# Mutating a minibinder against 6-carboxy-5,6,7,8-tetrahydropterin synthase

The target is bacterial 6-carboxy-5,6,7,8-tetrahydropterin synthase.

Target sequence: MFRLSINDHIMIAHSLPDPFFGPAQHMHGATLAVEAHFETAELDSHGVVLDIGRAGEILSAALDPLRYANLDEHPDFAGKISTTEVIAAHIGSRLRAALADRPDISIAVTLDENPNARVTYTVPPAPTLHPADPGPRQV

Starting minibinder: GLYLNLRMRRKDFEEIIPFIKKLLKQSEYADKLQDEVVEVIEKGKKLGVDEIEIEVEEDEETGTATLKVTYEN

Structure prediction before any mutation:
């Protein structure tokens, strides 16, 4: 397996309104370090997993709606608690959609707010469609 | 109380100011903290630093707010 990793960061504000989260129930702002992983078993005709410039553009585009945002007011998080896991899954789904033409590439997203703990979301594989169905009449 | 722990790189210096100001409007110390945070960021820009870290913490029990600043190259 070959892995291309791209790093970025976002700054957000949010609250986690459940007694489970203690002090994080209150509005707070933080920097989230972001790492996107693109994996494939085989390199393409240019000998790469994915063009690094394209990978950076895809990650940046997935992050742009979250940059400098209060997630308590963000429509994509309405009715959700914007935990690190929920944020990672949101980013991962946008990366999967941006690479719909490359279902052979596996995607994972790692977020950390501090150096002691990291959350990784492994994006589910894209669905595979069969070639045109020959149908039961081919017997 | 409000808590911020933000690490800004050069690409963030201009865009972060409106975001921080908006968050600080919720604070009882908004006017003074906004001016101090803006001054810290502008100083970092003039010094040509690669990164600015700020930590803002409001202590409602003592009625105080603190601002900690670190500059990195």
């Amino acid at each position: 397996m070959f892995r291309l990793s791209i790093n970025d960061h976002i700054m957000i504000a949010h609250s986690l309104p459940d007694p489970f989260f203690g002090p994080a129930q209150h509005m707070h702002g933080a920097t989230l370090a972001v790492e996107a992983h693109f994996e494939t078993a085989e390199l393409d005709s240019h000998g790469v997993v994915l063009d690094i410039g394209r990978a950076g553009e895809i990650l940046s585009a997935a992050l742009d709606p979250l940059r400098y945002a209060n997630l308590d007011e963000h429509p994509d998080f309405a009715g959700k608690i914007s935990t690190t896991e929920v944020i990672a899954a949101h980013i991962g789904s946008r990366l999967r959609a941006a690479l719909a033409d490359r279902p052979d590439i596996s995607i994972a997203v790692t977020l950390d707010e501090n150096p002691n703990a990291r959350v990784t979301y492994t994006v589910p594989p894209a669905p595979t469609l069969h070639p045109a169905d020959p149908g039961p009449r081919q017997v | 109380g409000l808590y911020l722990n933000l690490r800004m790189r050069r690409k963030d210096f201009e865009e972060i100011i409106p975001f921080i100001k908006k968050l600080l409007k919720q604070s009882e110390y908004a006017d003074k903290l906004q001016d101090e945070v803006v001054e810290v960021i502008e100083k970092g820009k003039k010094l040509g630093v690669d990164e600015i870290e700020i930590e803002v913490e409001e202590d409602e029990e003592t009625g105080t707010a603190t601002l900690k600043v670190t500059y990195e190259n």

All structures and binding effects here are model predictions, so experiments might show something different.

## Trial 1: F19D

Problem: Phe19, in the binder's first helix, rests against target Ile12, Ala13, Tyr68 and Ala69. Does F19D make a weaker binder?

Solution: Yes, it is predicted to be far weaker, with no reliable bound pose. A charged aspartate probably suits this largely nonpolar patch poorly. The starting design remains the running best.

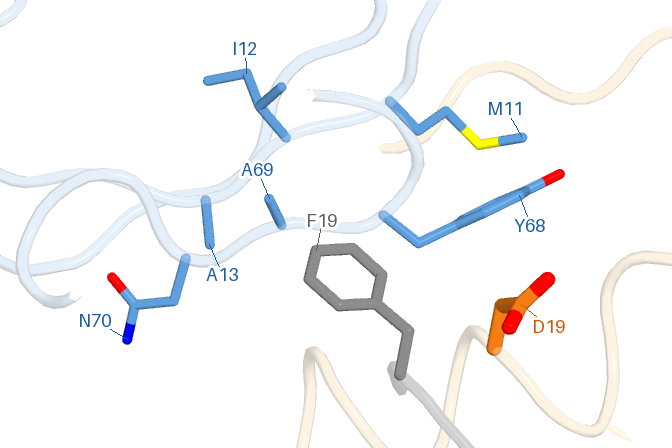
F19D, with the old side chain gray, the new one orange, and target residues including Ile12 and Tyr68 blue. These views use one predicted model apiece and draw its polar contacts as dashes; a bond that most other predictions lack is treated as absent in the text.

## Trial 2: Y3F/F19I

Problem: Binder Tyr3, on the first strand, touches target His28 and pairs backbones with Gly29. Is binding worse or better with Y3F plus F19I in the helix?

Solution: Far worse, the model says, and it cannot place the binder confidently. Isoleucine may cover less surface than the Phe19 ring, but neither mutation is isolated.

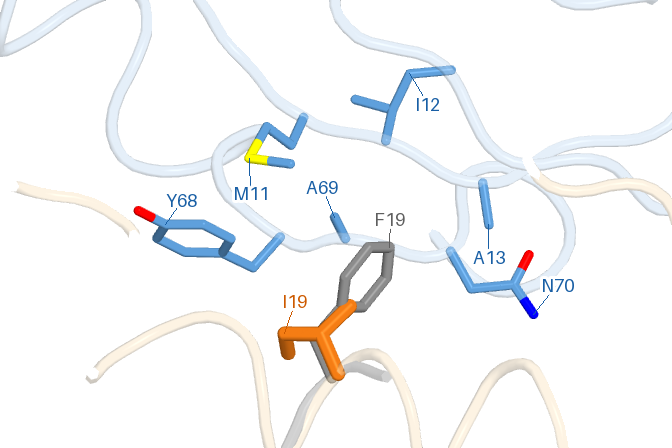
F19I beside target Ile12, Ala13 and Tyr68.

## Trial 3: L6G/F19Y

Problem: Leu6, on the binder's first strand, contacts target Met11, Gly29 and Ala30. Does removing its side chain while adding a hydroxyl to binder Phe19 reduce binding?

Solution: Yes, predicted binding drops sharply, and no convincing complex forms. Lost strand packing, a poorly accommodated hydroxyl, or both could be responsible.

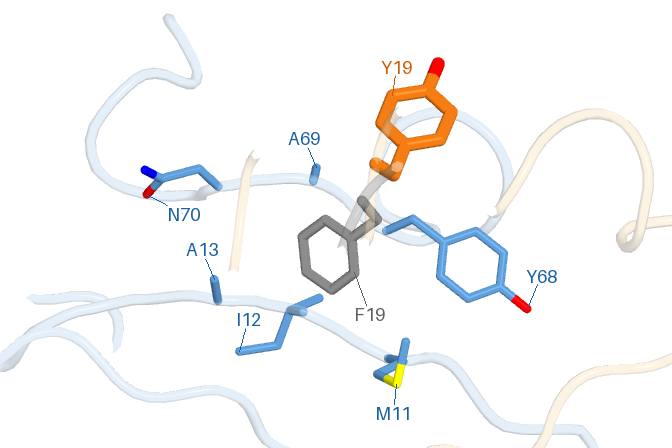
F19Y near target Met11, Tyr68 and Ala69.

## Trial 4: L6A/K22D

Problem: L6A trims the same binder leucine, while K22D reverses a helix charge that forms a salt bridge with target Glu73. Would ordering this pair give a better binder?

Solution: No, expect a much worse one, with an uncertain pose. Alanine may leave a gap and aspartate may repel target Glu73, though their shares are unknown.

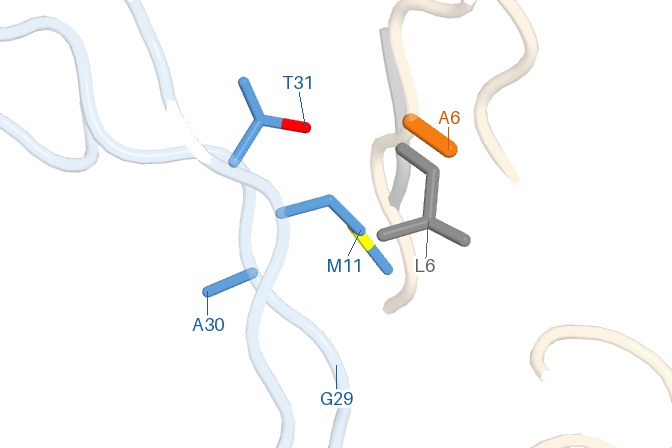
L6A opposite target Met11, Gly29 and Ala30.

## Trial 5: E15R

Problem: Glu15, in the binder's first helix, leans on target Tyr68. Up, down or flat: where does E15R send binding?

Solution: Down, by prediction. Arginine still touches target Tyr68, so the contacts do not explain the drop. Repulsion from nearby target Arg67 is one possibility.

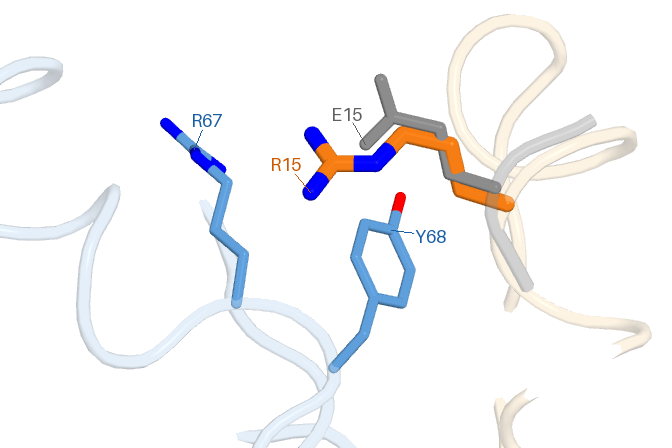
E15R with target Arg67 and Tyr68.

## Trial 6: E15I

Problem: E15I replaces that glutamate beside target Tyr68 with a branched hydrocarbon. If this were the only difference from the running best, would binding stay the same?

Solution: No, computed binding falls steeply, leaving no trustworthy pose. Together with E15R, this suggests the position benefits from glutamate's negative charge.

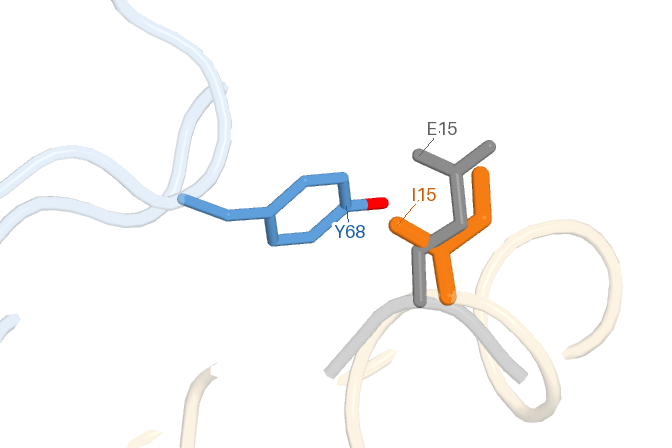
E15I laid onto the earlier design's pose, beside target Tyr68.

## Trial 7: L4M

Problem: Leu4, on the binder's first strand, only grazes target Gly29. Might L4M weaken the binder?

Solution: Yes, it is modelled as weaker. Methionine settles against target Gly29, but binder Phe19 loses target Ala69. The added strand contact may come at the helix's expense.

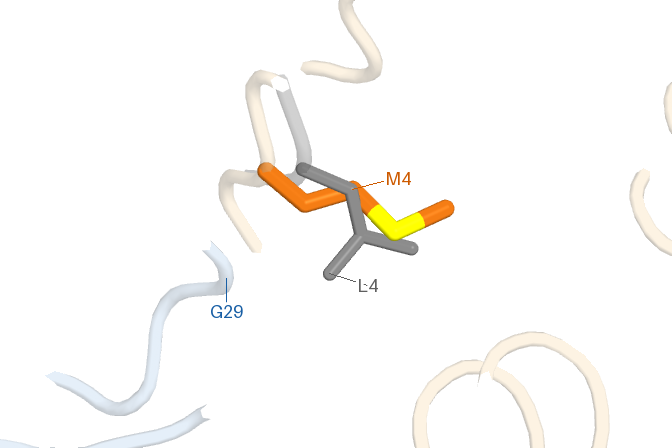
L4M next to target Gly29.

## Trial 8: D12F/F19R

Problem: In the binder's first helix, Asp12 hydrogen-bonds to target His9 and Tyr68 and lies against Met11 and Tyr68. Is binding worse or better with D12F and, over the nonpolar patch, F19R?

Solution: Much worse in the prediction, with no dependable pose. Losing hydrogen bonds and burying a charge are both plausible costs.

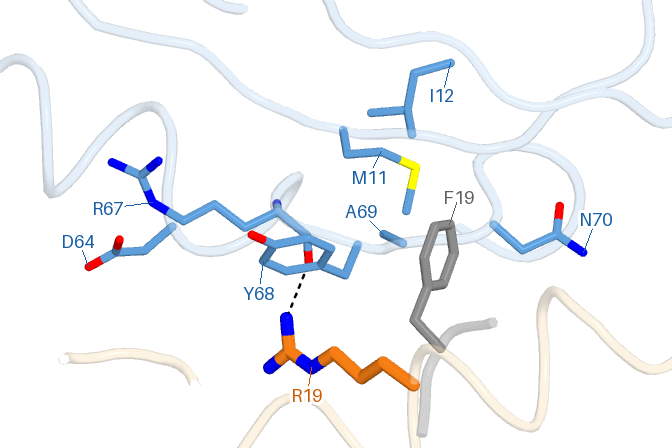
F19R among target Ile12, Asp64, Arg67 and Tyr68.

## Trial 9: D12E/I16T

Problem: D12E lengthens that same acid, and I16T shrinks a binder helix residue touching target Met11 and Tyr68. Does the pair reduce binding?

Solution: No, predicted binding increases, making this the running best. Binder Glu12 hydrogen-bonds to target His9 and contacts His9 and Met11, while binder Thr16 keeps target Met11. Both let go of target Tyr68, and binder Phe19 loses target Ala69.

Binder Lys11 gives up its salt bridge to target Asp8 but escapes the like charge of target Arg67. That relief or a closer fit at target His9 may help, but neither mutation can take sole credit.

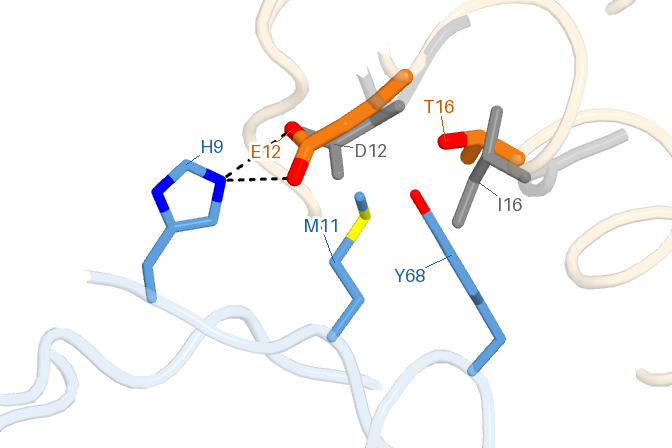
D12E/I16T facing target His9, Met11 and Tyr68.

## Trial 10: L6F

Problem: Binder Leu6 still sits against target Met11, Gly29 and Ala30. Would choosing L6F give a better binder?

Solution: Yes, a better one is predicted, and L6F joins the running best. The ring keeps the same partners, while binder Phe19 regains target Ala69 and loses Ala13. Phenylalanine probably fills more of the space beside the target's small Gly29 and Ala30.

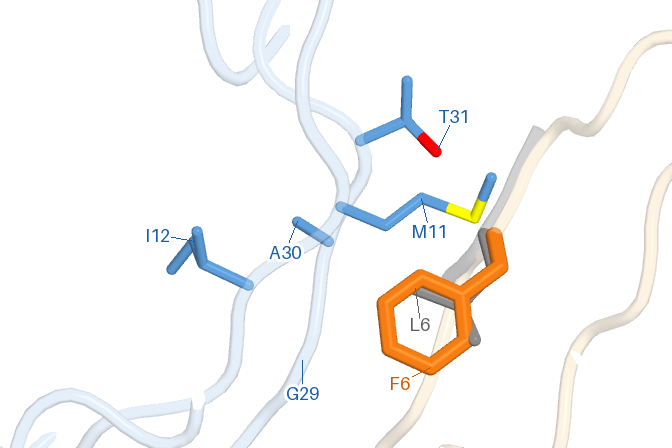
L6F against target Met11, Gly29 and Ala30.

## Trial 11: R7K/L23Y

Problem: Binder Arg7, on the strand, touches target Thr31 and hydrogen-bonds to it through its backbone. Binder Leu23, in the helix, meets target Ala13. Does R7K/L23Y move binding up, down or not at all?

Solution: Down, as modelled. Lysine preserves the arginine's contacts, and tyrosine reaches target Met27 as well as Ala13. New contacts appear elsewhere, including a salt bridge from binder Arg9 to target Asp8, but the one from binder Lys22 to target Glu73 breaks. That loss may outweigh the gains.

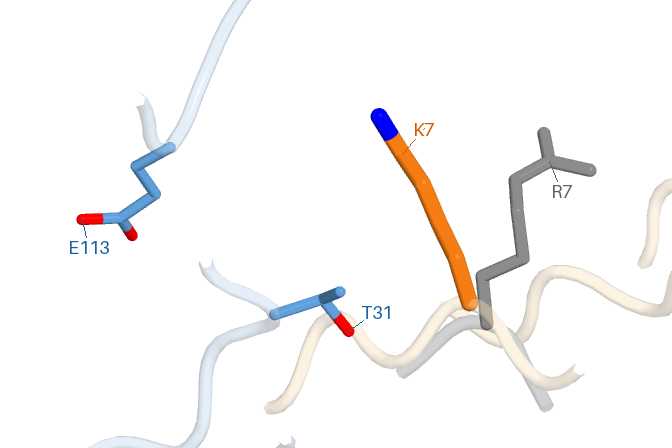
R7K with target Thr31 and Glu113.

## Trial 12: L4E

Problem: Binder Leu4 now brushes target His28 and Gly29. With L4E as the only change, would binding remain the same?

Solution: No, it is expected to decrease. Glutamate contacts target His28 and hydrogen-bonds to the Gly29 backbone. Despite other gains, binder Tyr3 loses its backbone bond to target Gly29, and binder Phe6 and Glu12 lose target Ala30 and Met11, respectively. As with methionine, closer contact here seems to disturb other positions.

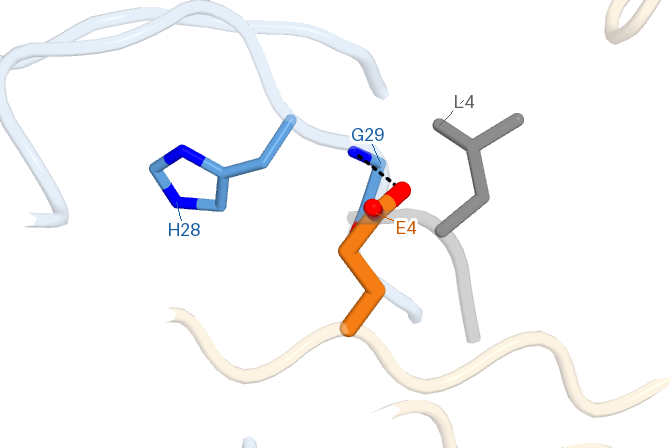
L4E beside target His28 and Gly29.

## Trial 13: T16W

Problem: Binder Thr16 touches target Met11 from the helix. Does T16W make this a weaker binder?

Solution: Yes, far weaker by prediction. Tryptophan reaches target Met11, Gly29 and Ala30 and hydrogen-bonds to Thr31, but the pose shifts. Binder Phe6 loses target Met11, and binder Tyr3 and Asn5 lose backbone bonds to target Gly29 and Thr31, respectively. The bulky ring probably competes for binder Phe6's space and displaces the strand.

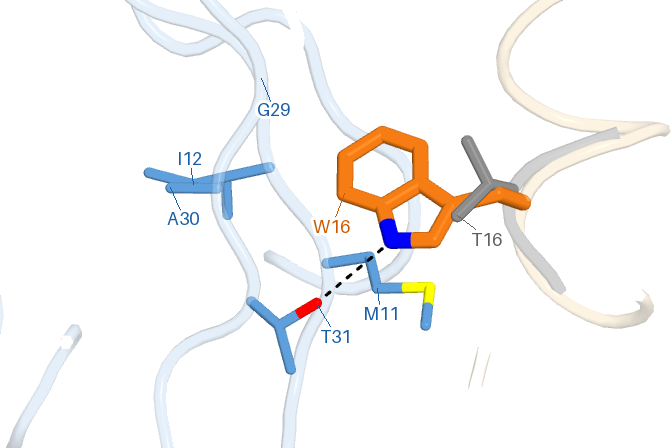
T16W near target Met11, Ala30 and Thr31, with the old binder laid onto the new pose.

## Trial 14: L2I

Problem: Leu2, in the binder's opening loop, rests on target Met27. Is binding worse or better with L2I?

Solution: Neither; predicted binding is about unchanged, and leucine stays. Isoleucine keeps the contact, while binder Tyr3 and Leu23 pick up target His28 and Met27, respectively, to no clear benefit. Either hydrocarbon seems adequate.

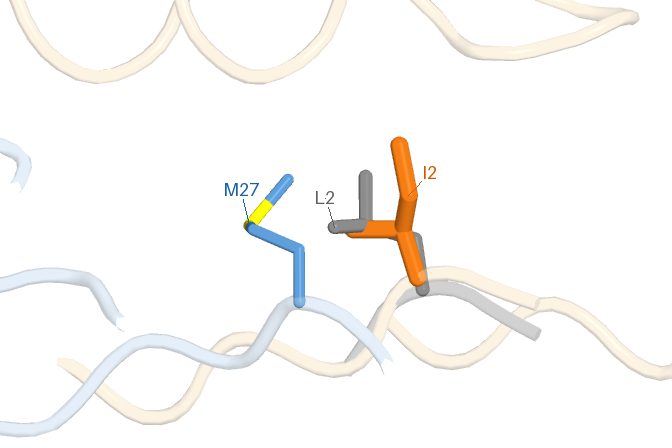
L2I alongside target Met27.

## Trial 15: V40A

Problem: Val40, in the binder's second helix, has no lasting contact with the target. Does V40A reduce binding?

Solution: No, computed binding increases, and V40A enters the running best. Alanine makes no consistent target contact either, so the interface offers no explanation. An effect on the binder's own fold is possible.

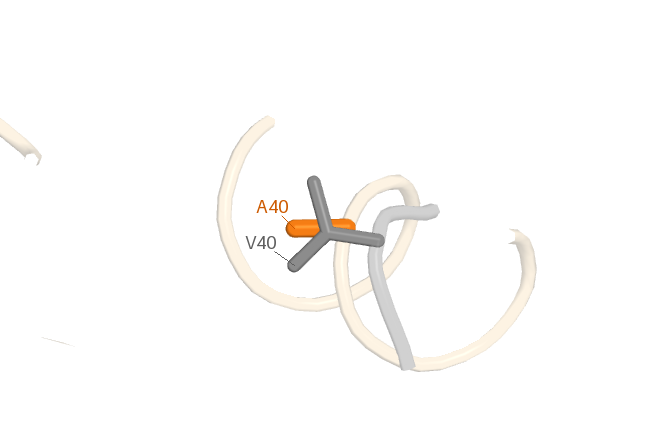
V40A, with no target residue close enough to draw.

## Trial 16: Y3R

Problem: Binder Tyr3 now pairs its backbone with those of target Met27 and Gly29. Would ordering Y3R give a better binder?

Solution: No, the prediction is roughly equivalent, so tyrosine stays. Arginine makes the same backbone bonds, which probably matter more here than the side chain.

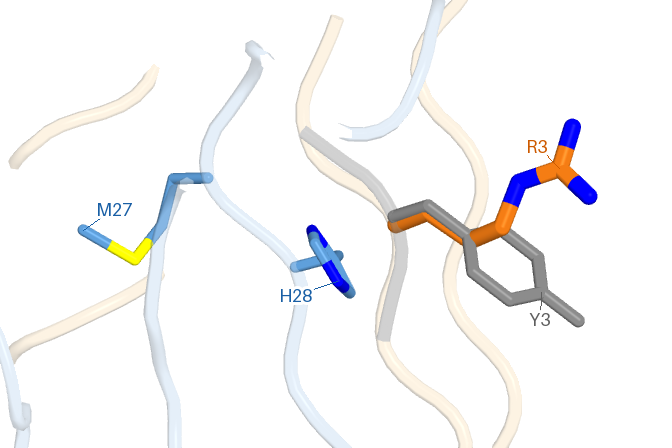
Y3R near target Met27 and His28.

## Trial 17: F19A

Problem: Binder Phe19 now covers target Met11, Ile12, Tyr68 and Ala69. Up, down or flat: what does F19A do to binding?

Solution: Far down, the model predicts. Alanine retains only target Tyr68. Binder Arg9 gains a hydrogen bond to target His9, but binder Lys22 loses its salt bridge to target Glu73. A methyl group is probably too small for this patch.

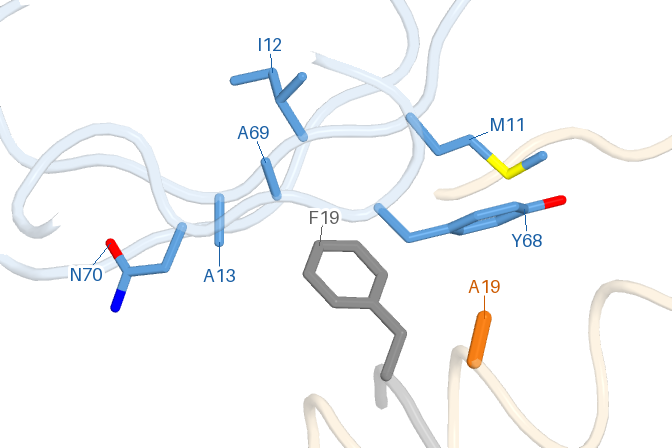
F19A opposite target Met11, Ile12, Tyr68 and Ala69.

## Trial 18: L2F

Problem: L2F puts a ring where binder Leu2 meets target Met27. If nothing else changed, would binding remain the same?

Solution: Yes, it is predicted to stay about level, and the running best stands. Phenylalanine also lies against target Met27, suggesting that several nonpolar shapes fit.

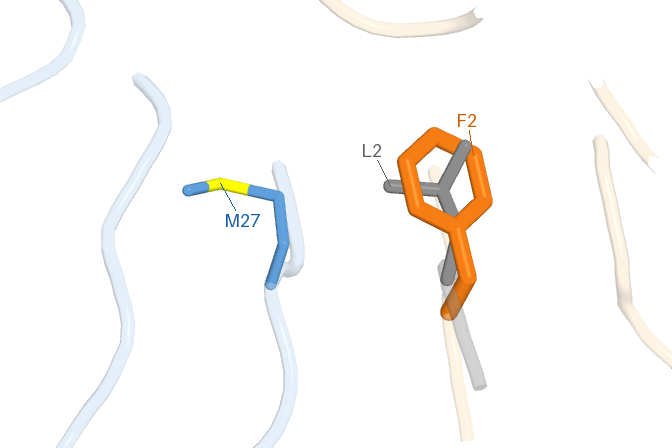
L2F beside target Met27.

## Trial 19: Y3S

Problem: Y3S removes the ring from binder Tyr3, whose backbone bonds to target Met27 and Gly29. Is the result a weaker binder?

Solution: Not weaker, just about equivalent in the model, and it is not carried forward. Serine preserves those bonds, again suggesting that the backbone does the work.

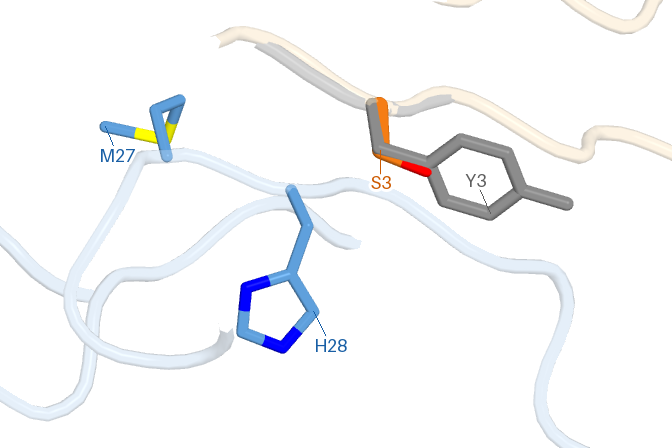
Y3S with target Met27 and His28.

## The final design: L6F/D12E/I16T/V40A

The overall best variant is predicted to bind far better than the start, with a confidently modelled interface.

Final sequence: GLYLNFRMRRKEFEETIPFIKKLLKQSEYADKLQDEVVEAIEKGKKLGVDEIEIEVEEDEETGTATLKVTYEN

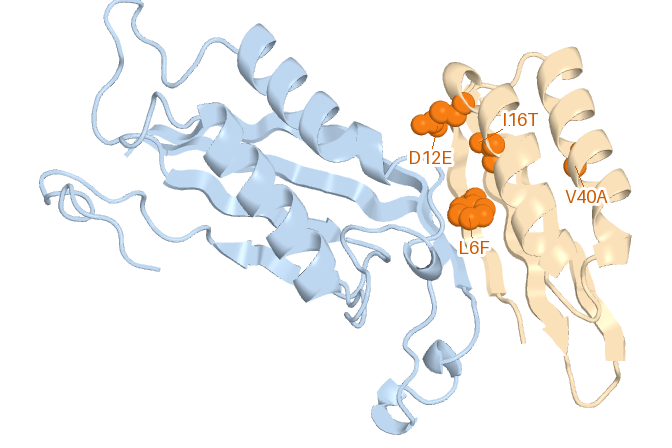
The final complex, with the target pale blue, the binder pale orange, and side chains that differ from the start as orange spheres.

## What this target wants from a binder

The predictions favor a binder strand whose backbone, at positions 3, 5 and 7, hydrogen-bonds along target Met27, Gly29 and Thr31. Binder position 3 accepts tyrosine, arginine or serine, and position 2 accepts several nonpolar side chains. At position 6, phenylalanine is preferred to leucine against target Met11, Gly29 and Ala30.

On the binder's helix, they favor Phe19 over the patch around target Ile12 and Tyr68, Glu15 beside target Tyr68, and the Glu12/Thr16 combination near target His9 and Met11. Binder Lys22 opposite target Glu73 looks worth keeping, though it is never changed alone. Away from the interface, alanine is preferred to valine at binder position 40.

The predictions argue against a small or charged residue at binder position 19, arginine or isoleucine at 15, tryptophan at 16, and methionine or glutamate at 4. Added contacts appear to be a poor trade when they disturb the existing strand pairing or nonpolar packing.